Design review of a minibinder against a DsrE/DsrF/TusD family protein

The site on this DsrE/DsrF/TusD sulfur relay family protein from Undibacterium umbellatum poses a mixed chemical problem. Greasy side chains on its helices and strands lie among serines, charged residues and polar backbone, so a binder must cover the former without burying the latter unpaired. Every structure and binding outcome here is predicted, and nothing is measured.

Target sequence: MNALFILNAAPYGSELTYNGLRLAAALAKRQHNHVRVYLMGDAVNTANAHQKQLANHANLLPLLQELMGDVSGQVAACGSCMDVRGLQAEDMLGGIHRGTLEELADWSEWADKFMVF

Starting binder: MSDEEMDKEILAAALEDRNFYLLMEAIAAEPGLSEEEARKMQRRFYRIWKRLKEREEKKKRKKS

Backbone model:
């Protein structure tokens, strides 16, 4: 199954992006699943490589890294969403590319199902 | 179908499907798009969403 996860929610202060990522990771581990994740809006902050792990505090970077290791596909972040938030390519976790709505449309056509968080 | 008719169908679909509603809002909020560019993109995604829904209905019928 080709699954597309479109994440919009901020990575902290809401569990929406966290739940989207952990569902995506769980699906990616099952045979015959191909998972793609598109980060939009405030969710582009999830991929900021400068996030630090603090004791007893969630950090979504390891979950995103796990996803990229398993995903037969890609993780993309909306380039214009990054720009207005002051995020440059150097700030982002390696392996994540700048996406466009044109690419999101292509991924939506590729998908058997999509979910928005 | 005319663009005007499609825009009415888009509104109806957004009232019925939370994933589609959120996607339409995300497209409308895309930085750097004019209102007309956002509408064109919303119509493109509506056609994709319709095909996905048609596939889902076919699968449900075969399983039932």
């Amino acid at each position: 199954m080709n699954a597309l996860f479109i994440l919009n929610a901020a990575p902290y202060g809401s569990e929406l992006t966290y739940n989207g990522l952990r569902l995506a990771a769980a699906l990616a581990k099952r045979q015959h699943n191909h998972v793609r994740v598109y980060l939009m809006g405030d969710a582009v902050n999830t991929a900021n490589a400068h996030q630090k792990q603090l004791a007893n505090h969630a950090n979504l970077l390891p979950l995103l890294q796990e996803l990229m290791g398993d995903v037969s596909g890609q993780v993309a972040a909306c380039g214009s969403c990054m720009d207005v938030r002051g995020l440059q390519a150097e700030d982002m976790l390696g392996g994540i590319h700048r996406g466009t709505l044109e690419e999101l449309a292509d991924w939506s056509e590729w998908a058997d199902k999509f979910m928005v968080f | 179908m005319s663009d005007e008719e499609m825009d009415k169908e888009i509104l109806a679909a957004a009232l019925e499907d939370r994933n589609f509603y959120l996607l339409m809002e995300a497209i409308a909020a895309e930085p750097g798009l004019s209102e007309e560019e956002a509408r064109k993109m919303q119509r493109r995604f509506y056609r994709i969403w319709k095909r996905l829904k048609e596939r889902e209905e076919k699968k449900k019928r075969k399983k039932s």

The binder meets the site with its second and third helices and the loop between them. Each step makes swaps in the binder and is compared with the baseline, the best design so far.

Step 1 swaps Met41 to Phe and Lys59 to Arg in the third helix. Met41 rests on target Leu101, while Lys59 has no stable contact. The variant ranks higher and becomes the baseline. Phe41 covers target Leu101 and Glu102, whereas Arg59 only grazes target Asp112, so the broader ring is the likelier cause.

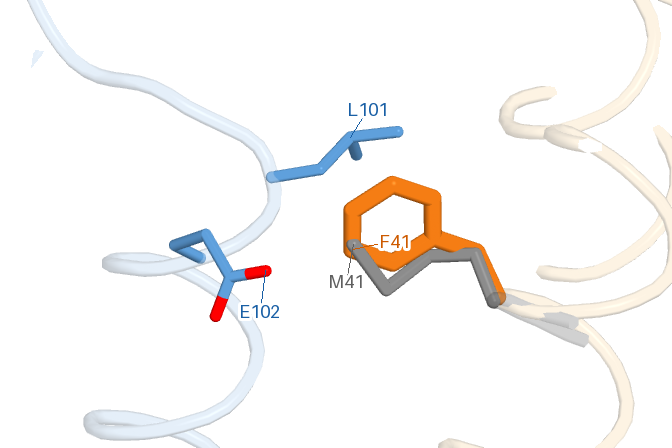
Met41 to Phe beside target Leu101 and Glu102, with the old side chain gray, the new one orange and target residues blue. The close-ups each come from a single predicted structure, whose polar contacts are dashed; the text goes by what most predictions agree on, which may be fewer bonds.

Step 2 changes Asn19 to Ser, Glu30 to Met and Phe41 back to Met. Asn19, in the second helix, hydrogen-bonds to the backbone of target Phe114 and Val116. Glu30, in the loop, bonds to target Ser80 and shares target Leu101 with Phe41. The result is a poorer predicted binder. The bonds to target Phe114 and Ser80 disappear along with the ring's extra coverage, and any of these losses could matter.

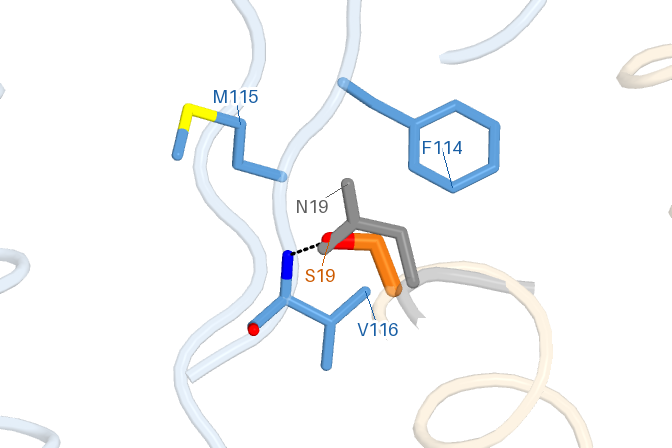
Asn19 to Ser beside target Phe114, Met115 and Val116.

Step 3 swaps Leu23 to Arg and Arg44 to Tyr. Leu23, in the second helix, lies against target Phe114, and Arg44, in the third, forms salt bridges with target Glu102 and Asp106. The pair is predicted to be severely damaging. The binder cannot be placed reliably, perhaps because a charge enters a greasy patch while the salt bridges are removed.

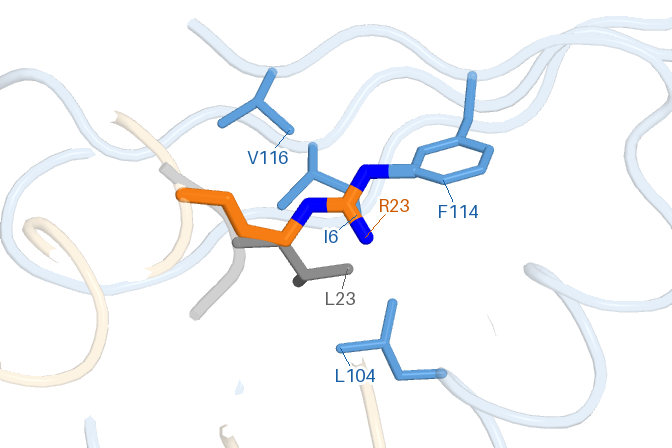
Leu23 to Arg among target Ile6, Leu104, Phe114 and Val116.

Step 4 combines Phe20 to Leu, Leu22 to Lys and Arg51 to Lys. Phe20 brushes target Phe114, Leu22 touches target Val116, and Arg51 pairs with target Glu109. The set is predicted to improve binding and is carried forward. Lys22 still meets Val116, presumably through its hydrocarbon stem, but the other two lose contact. These contacts do not explain the gain.

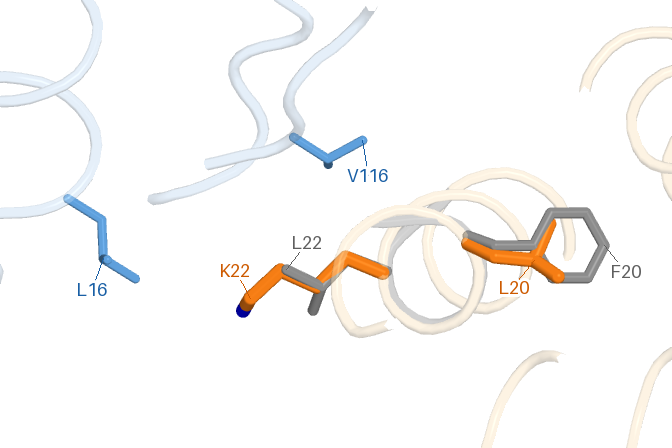
Leu22 to Lys and Phe20 to Leu near target Leu16 and Val116.

Step 5 swaps Glu25 to Asp, away from the interface, and Glu30 to Val, opposite target Ser80 and Leu101. This design ranks lower. Asp25 makes no stable contact, and Val30 keeps Leu101 but cannot bond to Ser80, the probable cost.

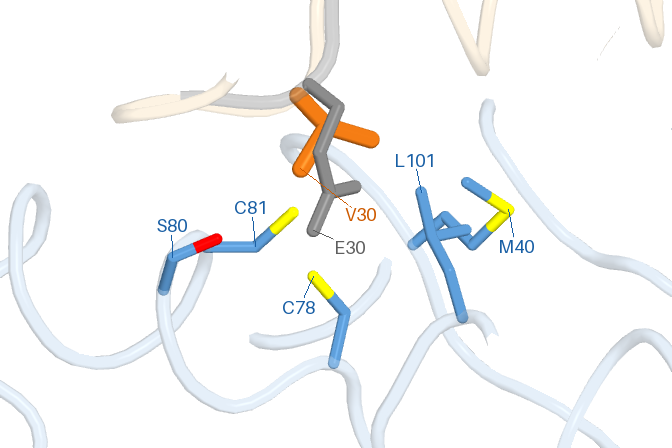
Glu30 to Val near target Ser80 and Leu101.

Step 6 changes Asn19 to His and Leu23 to Asp, both beside target Phe114, and Phe45 to Tyr, where the third helix meets target Leu104, Ala105 and Ser108. Together they are expected to hurt greatly. No dependable binding arrangement emerges. Burying aspartate is a plausible cause, though all three swaps disturb interface positions.

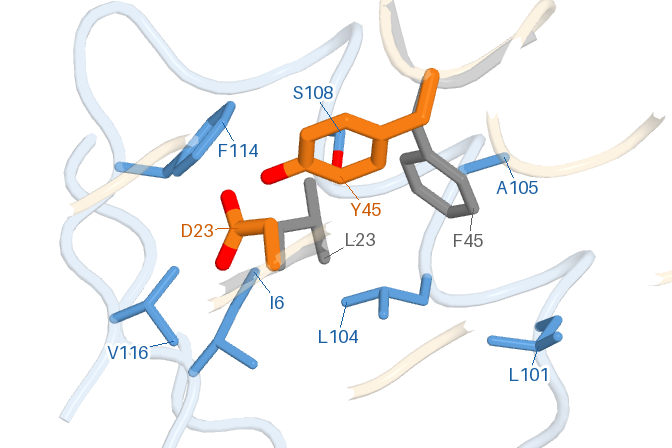
Phe45 to Tyr and Leu23 to Asp, laid onto the earlier design's pose, near target Leu104, Ser108 and Phe114.

Step 7 swaps Ala26 to Met, Glu30 to Phe and Arg55 to Tyr. Ala26 touches target Met40, while Glu30 and Arg55 bond to target Ser80 and the target Ala111 backbone, respectively. The variant ranks far lower. Met26 and Phe30 cover more surface, but both bonds vanish, as does one from binder Pro31 to Ser80. Added bulk seems a poor exchange for polar pairing.

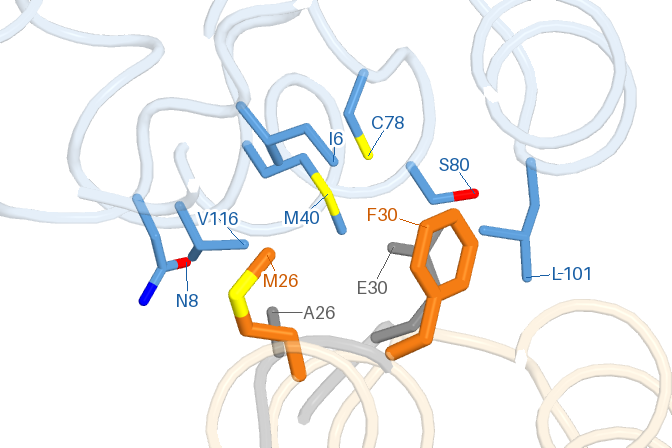
Glu30 to Phe and Ala26 to Met near target Asn8, Met40, Cys78 and Ser80.

Step 8 changes Leu23 to Ile, Phe45 to Trp and Trp49 to Phe. Leu23 and Trp49 both contact target Phe114, and Phe45 sits against target Leu104, Ala105 and Ser108. This is a much poorer predicted binder. Phe49 retains Phe114, but Ile23 shifts to target Ile6, and Trp45 bonds to Ser108 while leaving Leu104 and Ala105. Shape appears to matter even among hydrophobic residues.

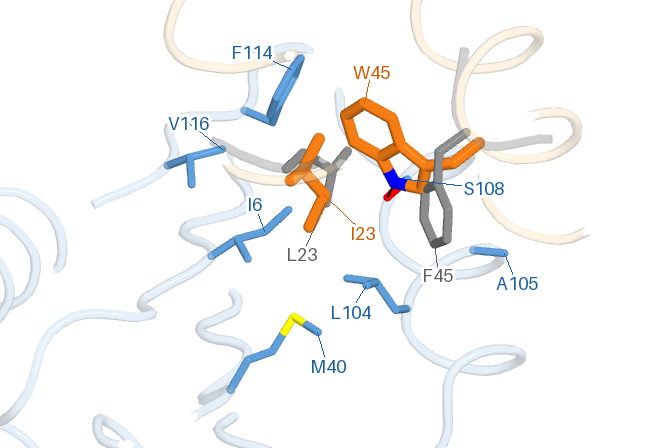
Phe45 to Trp and Leu23 to Ile near target Ile6, Ser108 and Phe114.

Step 9 swaps Pro31 to Glu and Leu33 to Phe in the loop. Pro31 nestles against target Ser80, Cys81 and Val84, and Leu33 skims target Leu101. The pair is predicted to impair binding sharply. Glu31 hardly reaches Val84, Phe33 spreads toward target Met40 and Cys78, and binder Glu30 loses its usual partners, suggesting an unfavorably rearranged loop.

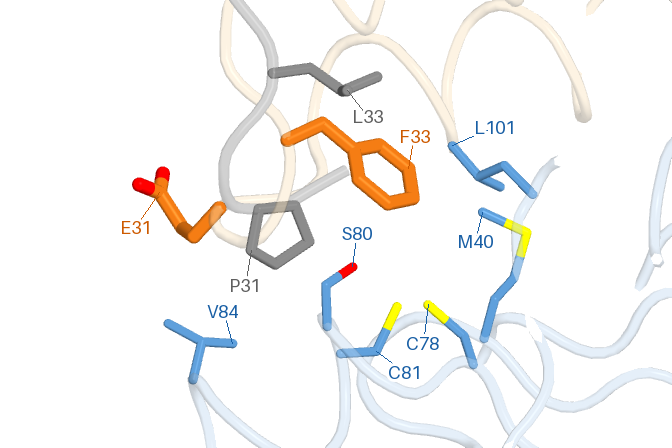
Leu33 to Phe and Pro31 to Glu near target Met40, Cys81, Val84 and Leu101.

Step 10 combines Glu30 to Trp and Leu33 to Ala, both by target Leu101, with Leu52 to Phe, where the third helix touches target Asp112 and Phe114. It ranks far lower. Trp30 packs widely and still bonds to target Ser80, but Phe52 leaves Phe114 and binder Asn19 loses its bond to target Val116. The large rings may push the binder out of register.

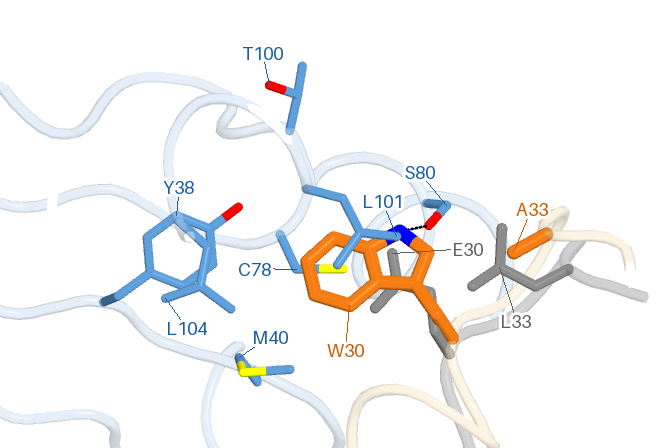
Glu30 to Trp and Leu33 to Ala near target Tyr38, Met40, Ser80 and Leu101.

Step 11 swaps Asn19 to Ile, at the bonds to the target backbone, and Leu33 to Val, at the fringe of target Leu101. The predicted damage is large. Val33 meets Leu101, and Ile19 touches target Phe114 and Val116 without bonding to either. Losing the asparagine amide is the likeliest explanation.

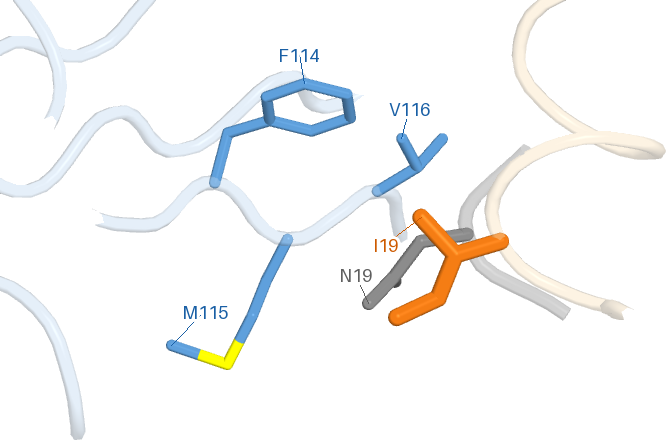
Asn19 to Ile beside target Phe114, Met115 and Val116.

Step 12 changes Lys22 to Arg, Leu23 to His and Arg55 to Lys, whose target partners are Val116, Phe114 and Ala111, respectively. The design is a far poorer predicted binder, and its placement is uncertain. Two swaps preserve charge, so suspicion falls mainly on polar histidine in a hydrophobic spot.

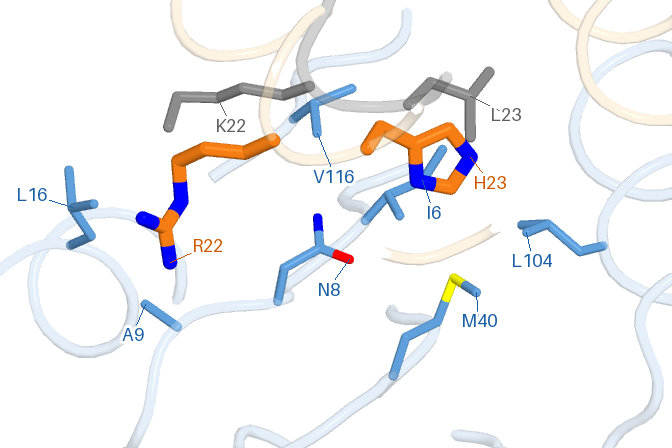
Leu23 to His and Lys22 to Arg near target Ile6, Leu16 and Val116.

Step 13 swaps Lys22 to Phe, Glu30 to Ile and Phe45 to Tyr, at contacts with target Val116, Ser80 and Leu104, respectively. These are expected to hurt badly. Phe22 keeps Val116, Ile30 loses the Ser80 bond, and Tyr45 bonds to target Ser108 but leaves target Leu104 and Ala105. As with tryptophan, a larger, more polar ring may fit poorly there.

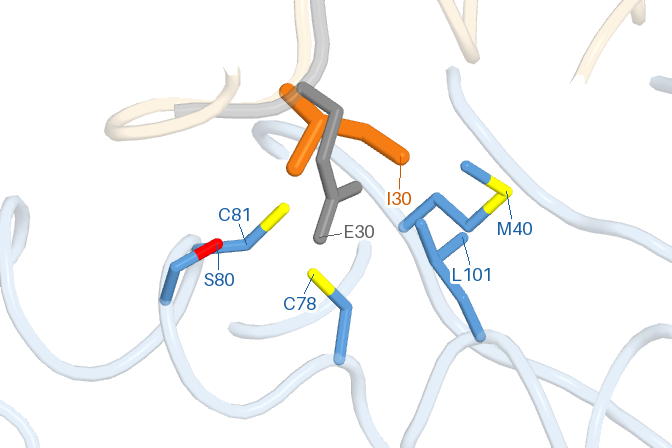
Glu30 to Ile near target Met40, Ser80 and Leu101.

Step 14 pairs Lys22 to Phe, on target Val116, with Glu30 to Asn, at target Ser80 and Leu101. The variant ranks lower. Phe22 holds its contact, and Asn30 bonds to Ser80 but misses Leu101, while the backbone bond to Ser80 passes from binder Pro31 to Gly32. Glutamate's length may count, though Phe22 could share the blame.

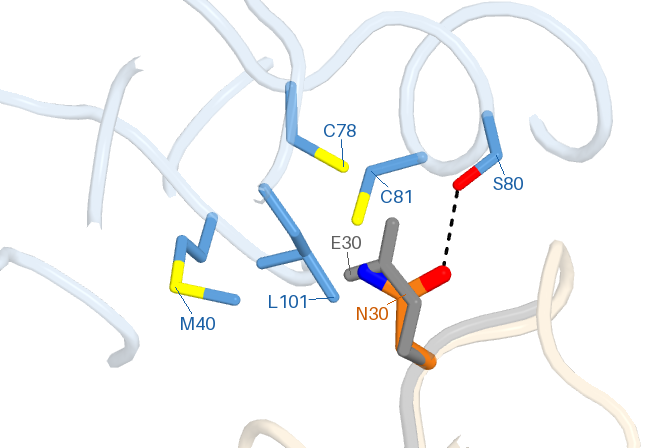
Glu30 to Asn near target Ser80 and Leu101.

Step 15 swaps Leu11 to Arg and Leu52 to Met. Leu11, in the first helix, has no stable contact, and Leu52 touches target Asp112 and Phe114. The result is a better predicted binder and becomes the baseline. Arg11 stays clear, while Met52 adds target Ala111 and Lys113. Its flexible chain probably follows the surface more closely, although Arg11 may help indirectly.

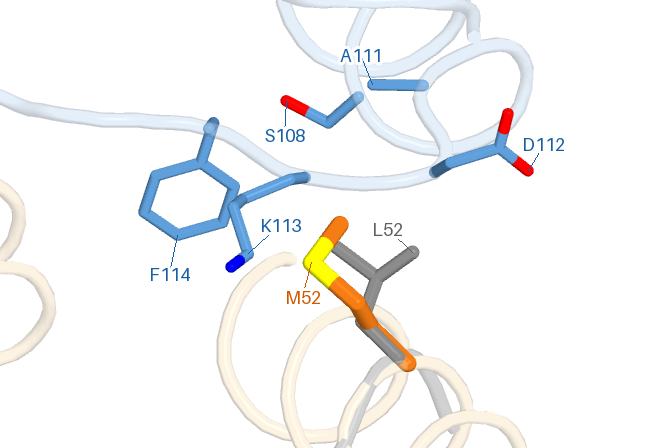
Leu52 to Met beside target Ala111, Asp112, Lys113 and Phe114.

Step 16 changes Leu23 to Gln, on target Phe114, and Glu56 to Gln, at a glancing contact with target Lys113. The pair is predicted to impair binding greatly. Gln56 stays peripheral, but Gln23 leaves Phe114 and bonds to target Asn8, and binder Asn19 loses its bond to target Val116. The new pairing may pull the helix out of place.

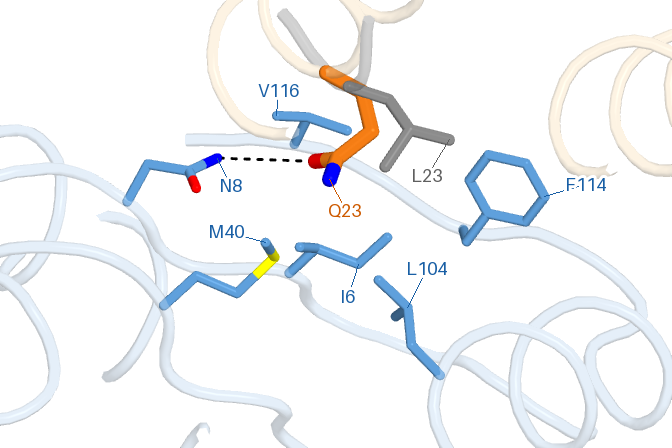
Leu23 to Gln near target Ile6, Asn8, Phe114 and Val116.

Step 17 swaps Leu23 to Ile, again on target Phe114, and Arg59 to Thr, at the edge of target Asp112. It ranks far lower. Thr59 loses contact, and Ile23 once more trades Phe114 for target Ile6. Since Arg59 touches so little, isoleucine's branching near the backbone is the likelier problem.

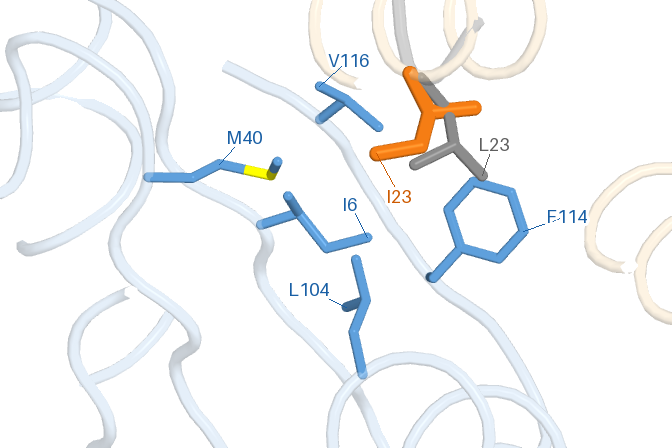
Leu23 to Ile near target Ile6 and Phe114.

The best design is the baseline from step 15, a far better predicted binder than the start, with a confidently modelled interface. It carries Arg11, Leu20, Lys22, Phe41, Lys51, Met52 and Arg59.

Final binder: MSDEEMDKEIRAAALEDRNLYKLMEAIAAEPGLSEEEARKFQRRFYRIWKKMKEREEKRKRKKS

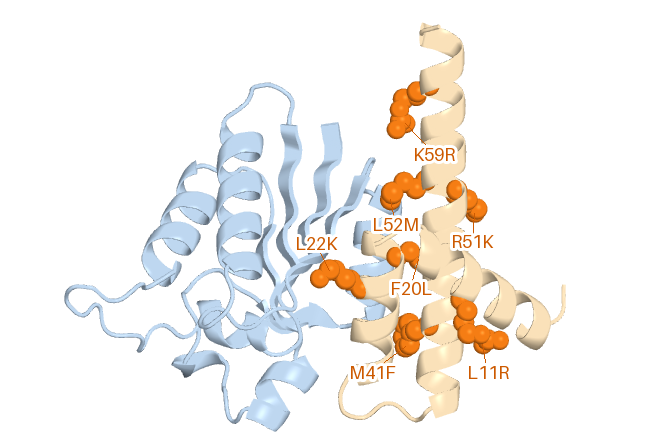
The final complex, with the target pale blue, the binder pale orange and side chains that differ from the start as orange spheres.

The predictions favor a closely fitted hydrophobic center, although no swap is tested alone. That means Leu23 and Trp49 on target Phe114, Phe45 on target Leu104 and Ala105, an aromatic Phe41 over target Leu101, and a flexible Met52 along target Ala111 to Phe114. Around it they favor polar anchors: the Asn19 amide on the target's strand backbone, and Glu30 with Pro31 at target Ser80. They disfavor charge, polarity or isoleucine at binder position 23, larger rings at 45, and bulky loop residues that gain surface at the expense of existing hydrogen bonds.